Interviewer: How does a nanobody grip a surface where acidic side chains, which favour water, lie beside greasy ones that avoid it? That is the problem at this site on the Spongiibacter sulfur relay protein TusB/DsrH.

The target sequence is MTLHILQTRQSLQRALPAIAAEDCLLLLADACYLALSDTLPKSHSVYALTDDAILRGITLPDTISGIDMAEFVELSGQHTHSASW

The starting nanobody is DVQLVESGGGLVHPGGSLRLSCAASGRTFRRYGMGWFRQAPGKDREFVAAINRSGDSTYYADSVQGRFTISRDNDKNSVYLQMNSLKPEDTAVYYCAAPIGDTIQDAERWYHYWGRGTQVTVSS

Designer: Every structure and binding change here is a computed prediction, not a measurement. Numbering runs sequentially along each chain, without an antibody scheme.

Interviewer: In the binder's CDR3 loop, His112 hydrogen-bonds to target Tyr47. Should H112Y be avoided?

Designer: No, it greatly boosts predicted binding, and this mutant becomes the template for further swaps. Tyr112 rests against target Leu75, Gln78 and His79, while binder Arg109 loses a backbone hydrogen bond to target Ser45. The larger ring probably covers this patch better.

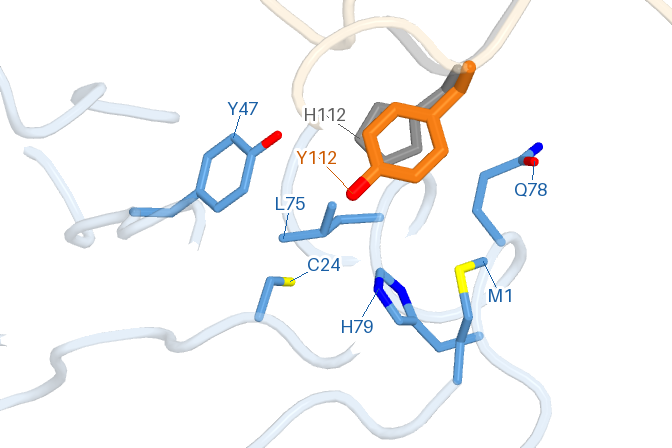
H112Y, with the old side chain gray, the new one orange, and target residues including Tyr47, Leu75, Gln78 and His79 blue. Here and below, any dashes link polar atoms that lie close in one sampled model; some don't hold up in repeat predictions, and the text doesn't count them.

Interviewer: Binder Tyr113 hydrogen-bonds to target Glu74. Does binding survive Y113D intact?

Designer: No, it is predicted to weaken sharply, and no reliable pose emerges. Aspartate probably falls short of the glutamate and may repel it.

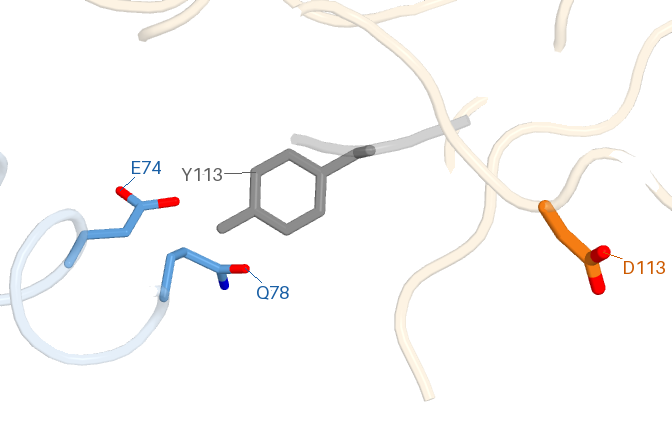
Y113D laid onto the template's pose, beside target Glu74 and Gln78.

Interviewer: Binder Ile100 touches Glu71, Glu74 and Leu75 on a target helix, and binder Trp110 lies across target strand residues Ser45, Val46, Tyr47 and Ser65. Could you help me understand how I100L/W110Q affects recognition?

Designer: Modelled recognition suffers badly, leaving the binder's placement uncertain. Losing tryptophan's broad ring is a plausible cause, but the swaps can't be separated.

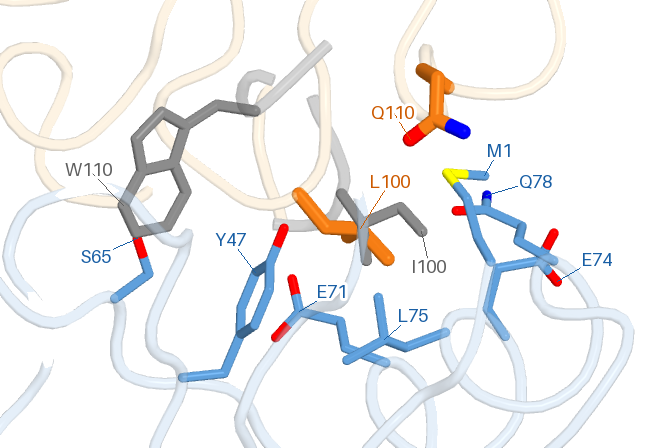
I100L/W110Q with target residues including Tyr47, Ser65, Glu71, Glu74 and Leu75.

Interviewer: Back at binder Tyr113 and its bond to target Glu74, in which direction does Y113L push binding?

Designer: Steeply downward in the prediction, with no trustworthy pose. Leucine adds no charge, so the missing ring or hydroxyl seems to matter in itself.

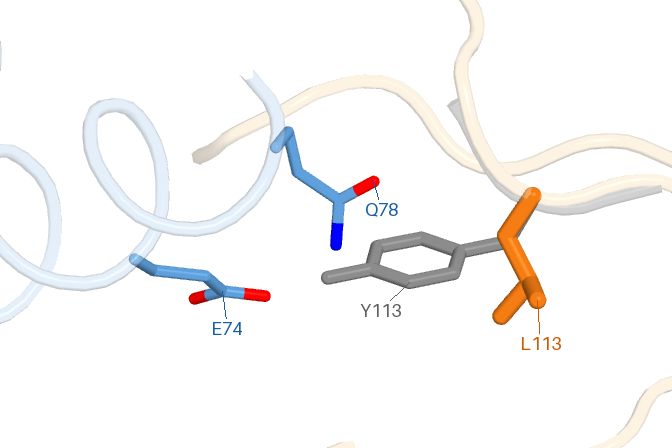
Y113L superimposed on the template's pose, near target Glu74 and Gln78.

Interviewer: Binder Ile100 sits on that helix, and Tyr112 meets target Leu75, Gln78 and His79. If I100S/Y112R were made, would binding suffer?

Designer: Yes, severely, by the prediction, and no clear arrangement remains. Both swaps put polar groups where nonpolar surface meets target Leu75, so either could be responsible.

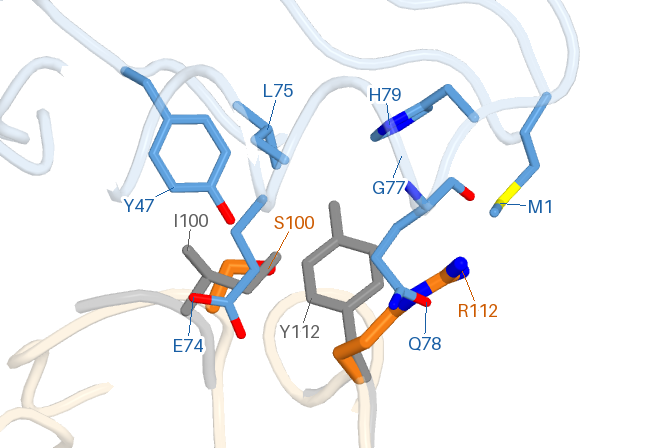
I100S/Y112R laid onto the template's pose, with target Glu74, Leu75, Gln78 and His79.

Interviewer: Take binder Ile100 alone, against target Glu71, Glu74 and Leu75. Is the I100Y mutant a weaker or stronger partner?

Designer: Much weaker, the model suggests. It offers no dependable contacts, but tyrosine may be too bulky for the space isoleucine fills.

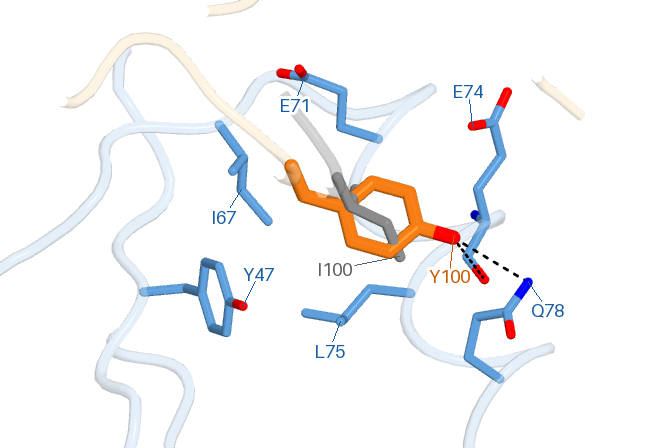
I100Y among target residues including Ile67, Glu71, Glu74 and Leu75.

Interviewer: Binder Gln105 hydrogen-bonds to the backbone of target Asp62, and Tyr112 still covers the target's Leu75 patch. Should Q105H/Y112F be avoided?

Designer: No, it boosts predicted binding, and both swaps join the template. His105 only grazes target Ser65, while Phe112 keeps tyrosine's neighbours and adds target Met1. Binder Arg109 regains its bond to target Ser45. Dropping the hydroxyl may suit this partly greasy patch, though neither swap can take sole credit.

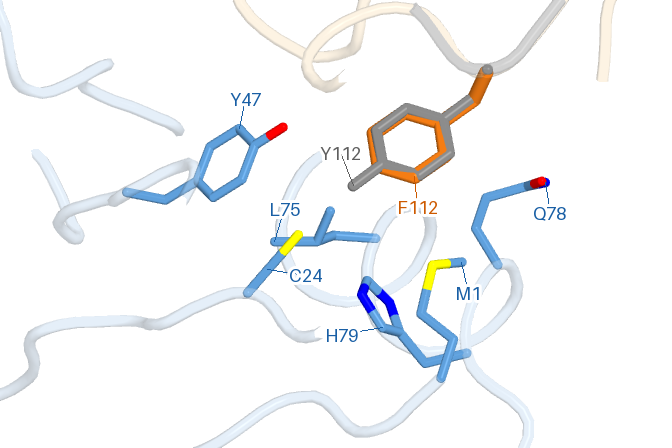
Y112F with target Met1, Cys24, Tyr47, Leu75, Gln78 and His79.

Interviewer: In CDR1, Tyr32 leans on target Glu74 and hydrogen-bonds to it, while binder Trp110 spans the strands. Does binding survive Y32N/W110I intact?

Designer: No, computed binding falls steeply, without a credible pose. Two aromatic contacts go at once, and smaller side chains probably can't replace one or both.

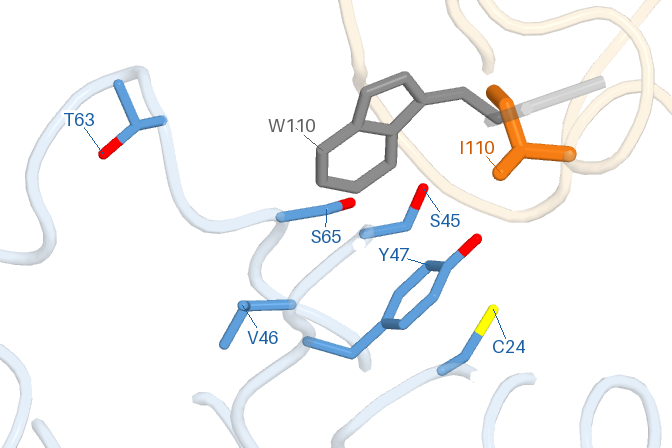
W110I beside target residues including Ser45, Val46, Tyr47 and Ser65.

Interviewer: With binder Ile100 still against the helix, what does I100S alone do to recognition?

Designer: Predicted recognition suffers greatly, and the docking becomes uncertain. With serine apparently too small or polar and tyrosine too large, this spot seems to want a medium-sized hydrophobic group.

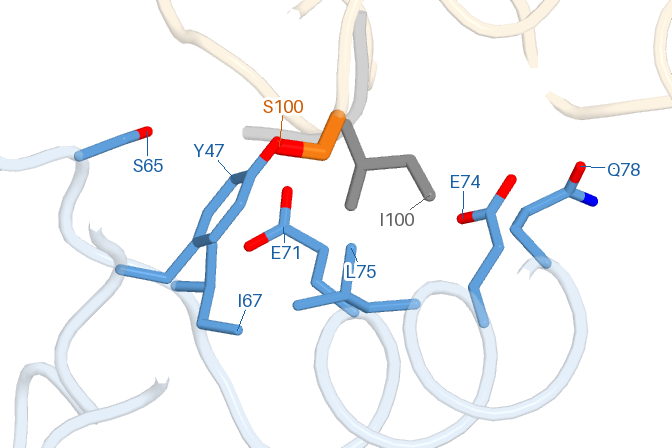
I100S overlaid on the template's pose, facing target Glu71, Glu74 and Leu75.

Interviewer: Arg53 in CDR2 forms a salt bridge with target Glu71, and binder His105 brushes target Ser65. Which way does R53S/H105N push binding?

Designer: Far downward in the model. Neither new residue holds a steady contact, and binder Thr103 stops resting on target Ser65. The lost charge pair is a likely contributor, though it isn't isolated.

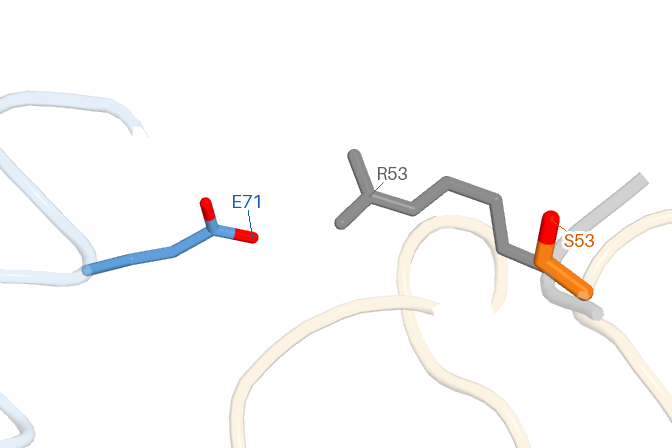
R53S opposite target Glu71.

Interviewer: Binder Phe112 nestles among target Met1, Leu75, Gln78 and His79. Would binding suffer with F112L?

Designer: Yes, a large drop is expected. Leu112 makes only glancing contact with target Tyr47, Leu75 and Gln78, suggesting that greasiness without a broad ring is insufficient.

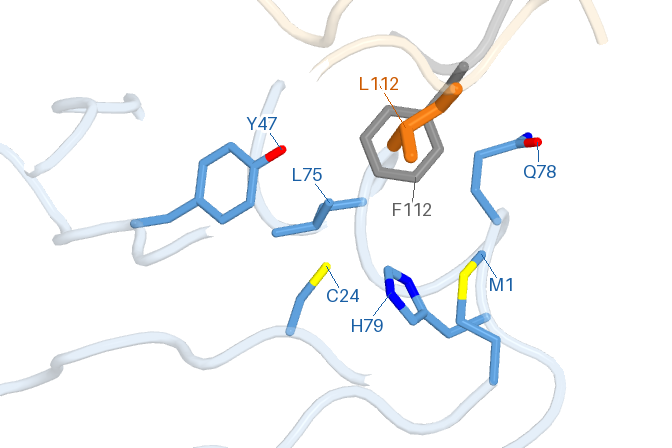
F112L with target residues including Met1, Tyr47, Leu75 and Gln78.

Interviewer: Binder Tyr113 now lies against target Glu74 and Gln78, hydrogen-bonding to both. Is Y113V a weaker or stronger partner?

Designer: Far weaker, it appears from the prediction. The binder docks differently, and Val113 has no lasting target contact. Valine presumably lacks the reach and polar tip to hold the helix.

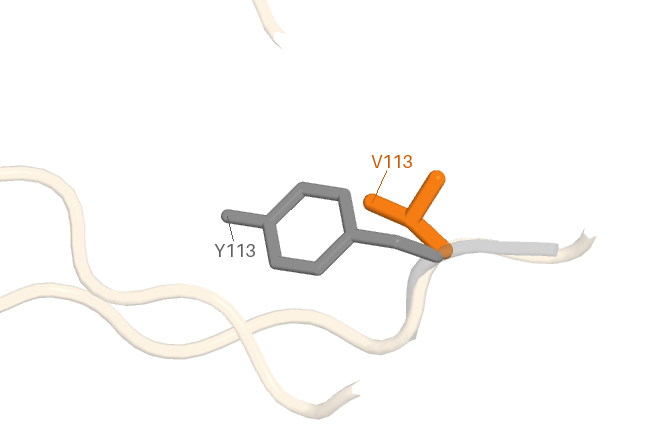
Y113V with the old binder laid onto the new pose, and no target residue close enough to draw.

Interviewer: Returning to binder Phe112 on the patch around target Leu75, should F112V be avoided?

Designer: Yes, predicted binding drops heavily, with no convincing pose. Valine probably fills even less of the patch than leucine does.

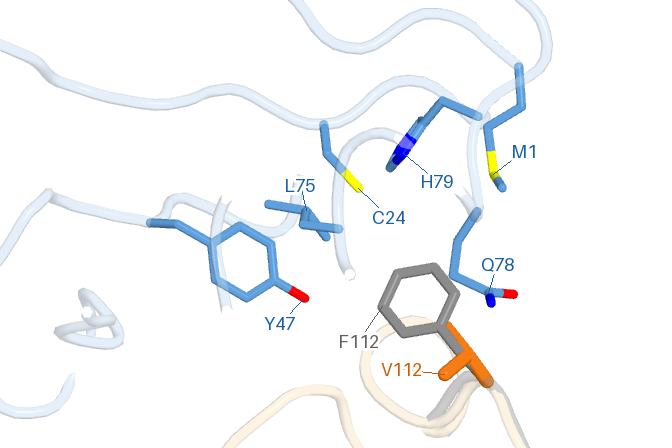
F112V laid onto the template's pose, near target Met1, Leu75, Gln78 and His79.

Interviewer: On this template, where Tyr113 holds both target Glu74 and Gln78, does binding survive Y113L intact?

Designer: No, it again weakens drastically in the model, and the placement is unreliable. Leucine's side chain can make neither hydrogen bond, and the changes elsewhere evidently don't compensate.

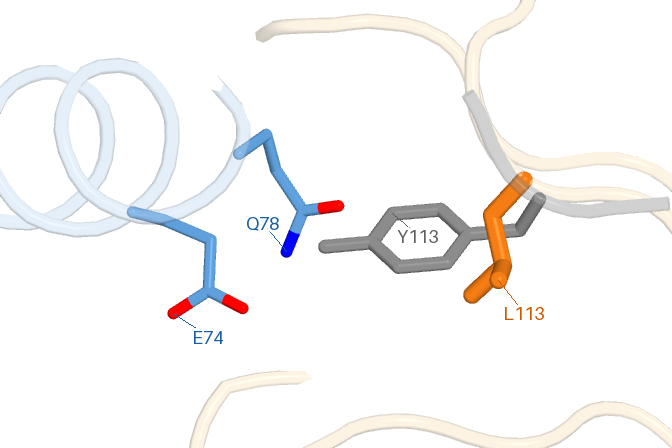
Y113L beside target Glu74 and Gln78.

Interviewer: Pro99 in CDR3 has no steady contact with the target. How does P99L affect recognition?

Designer: Predicted recognition improves, and the swap enters the template. Leu99 has no steady contact either, but binder Asp102 now settles against target Gly66 and hydrogen-bonds to its backbone. Binder Arg109 loses its bond to target Ser45, and Tyr113 its packing against target Glu74. Removing proline's rigid ring may let the loop adjust.

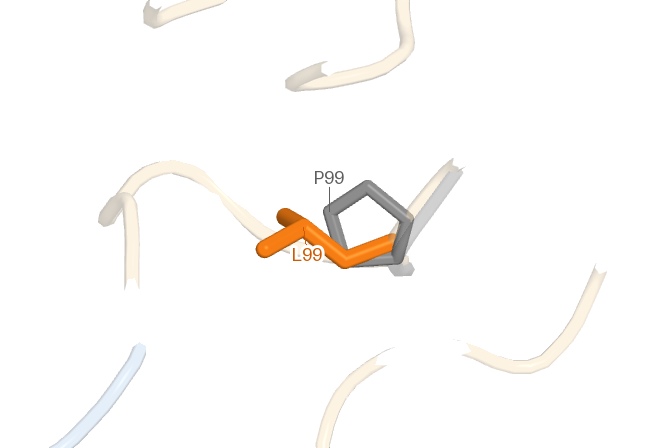
P99L, with no target residue near enough to be shown.

Interviewer: Binder Asp102 bonds to target Ser65 and Gly66, while Thr103 touches target Asp62 and bonds through its backbone to Ser65. In which direction does D102S/T103R push binding?

Designer: Downward, as computed. Those contacts persist, and Arg103 adds a salt bridge to target Asp62 and a hydrogen bond to the backbone of target Leu60. Binder Arg31 loses its salt bridge to target Glu71, but the contacts don't clearly explain the decline.

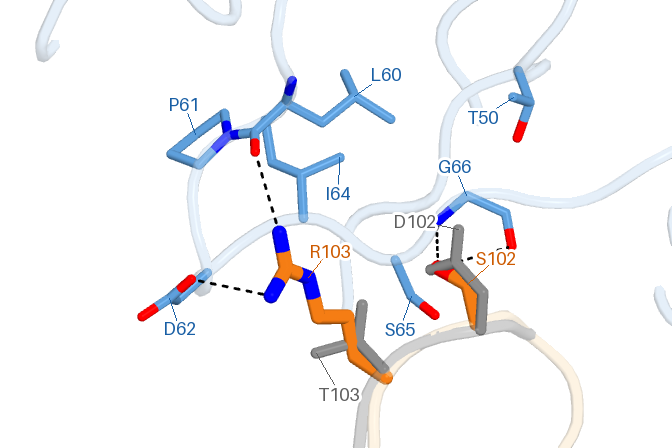
D102S/T103R with target residues including Leu60, Asp62, Ser65 and Gly66.

Interviewer: Which design comes out best?

Designer: The one carrying P99L/Q105H/H112F, predicted to bind far better than the start, with a confidently modelled interface.

Its sequence is DVQLVESGGGLVHPGGSLRLSCAASGRTFRRYGMGWFRQAPGKDREFVAAINRSGDSTYYADSVQGRFTISRDNDKNSVYLQMNSLKPEDTAVYYCAALIGDTIHDAERWYFYWGRGTQVTVSS

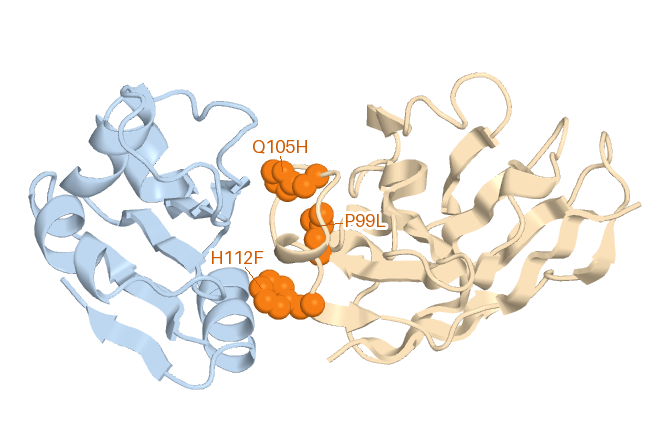
The final complex, with the target pale blue, the binder pale orange, and side chains that differ from the start as orange spheres.

Interviewer: What does this target want from a binder?

Designer: The predictions favour a close fit from CDR3 along the target helix: a medium-sized hydrophobic residue like Ile100, a phenylalanine or tyrosine ring at 112, and Tyr113 bonding to target Glu74 and Gln78. They also favour leucine over proline at binder position 99, with Asp102 and Thr103 lying along the target's Ser65 and Gly66.

Around that core, binder Trp110 covers the strands, Tyr32 bonds to target Glu74, and Arg31 and Arg53 pair with target acids, although no single swap establishes their individual worth. The predictions argue against serine or tyrosine at 100, against giving up the rings at 112 and 113, and against assuming that a new salt bridge means a better binder.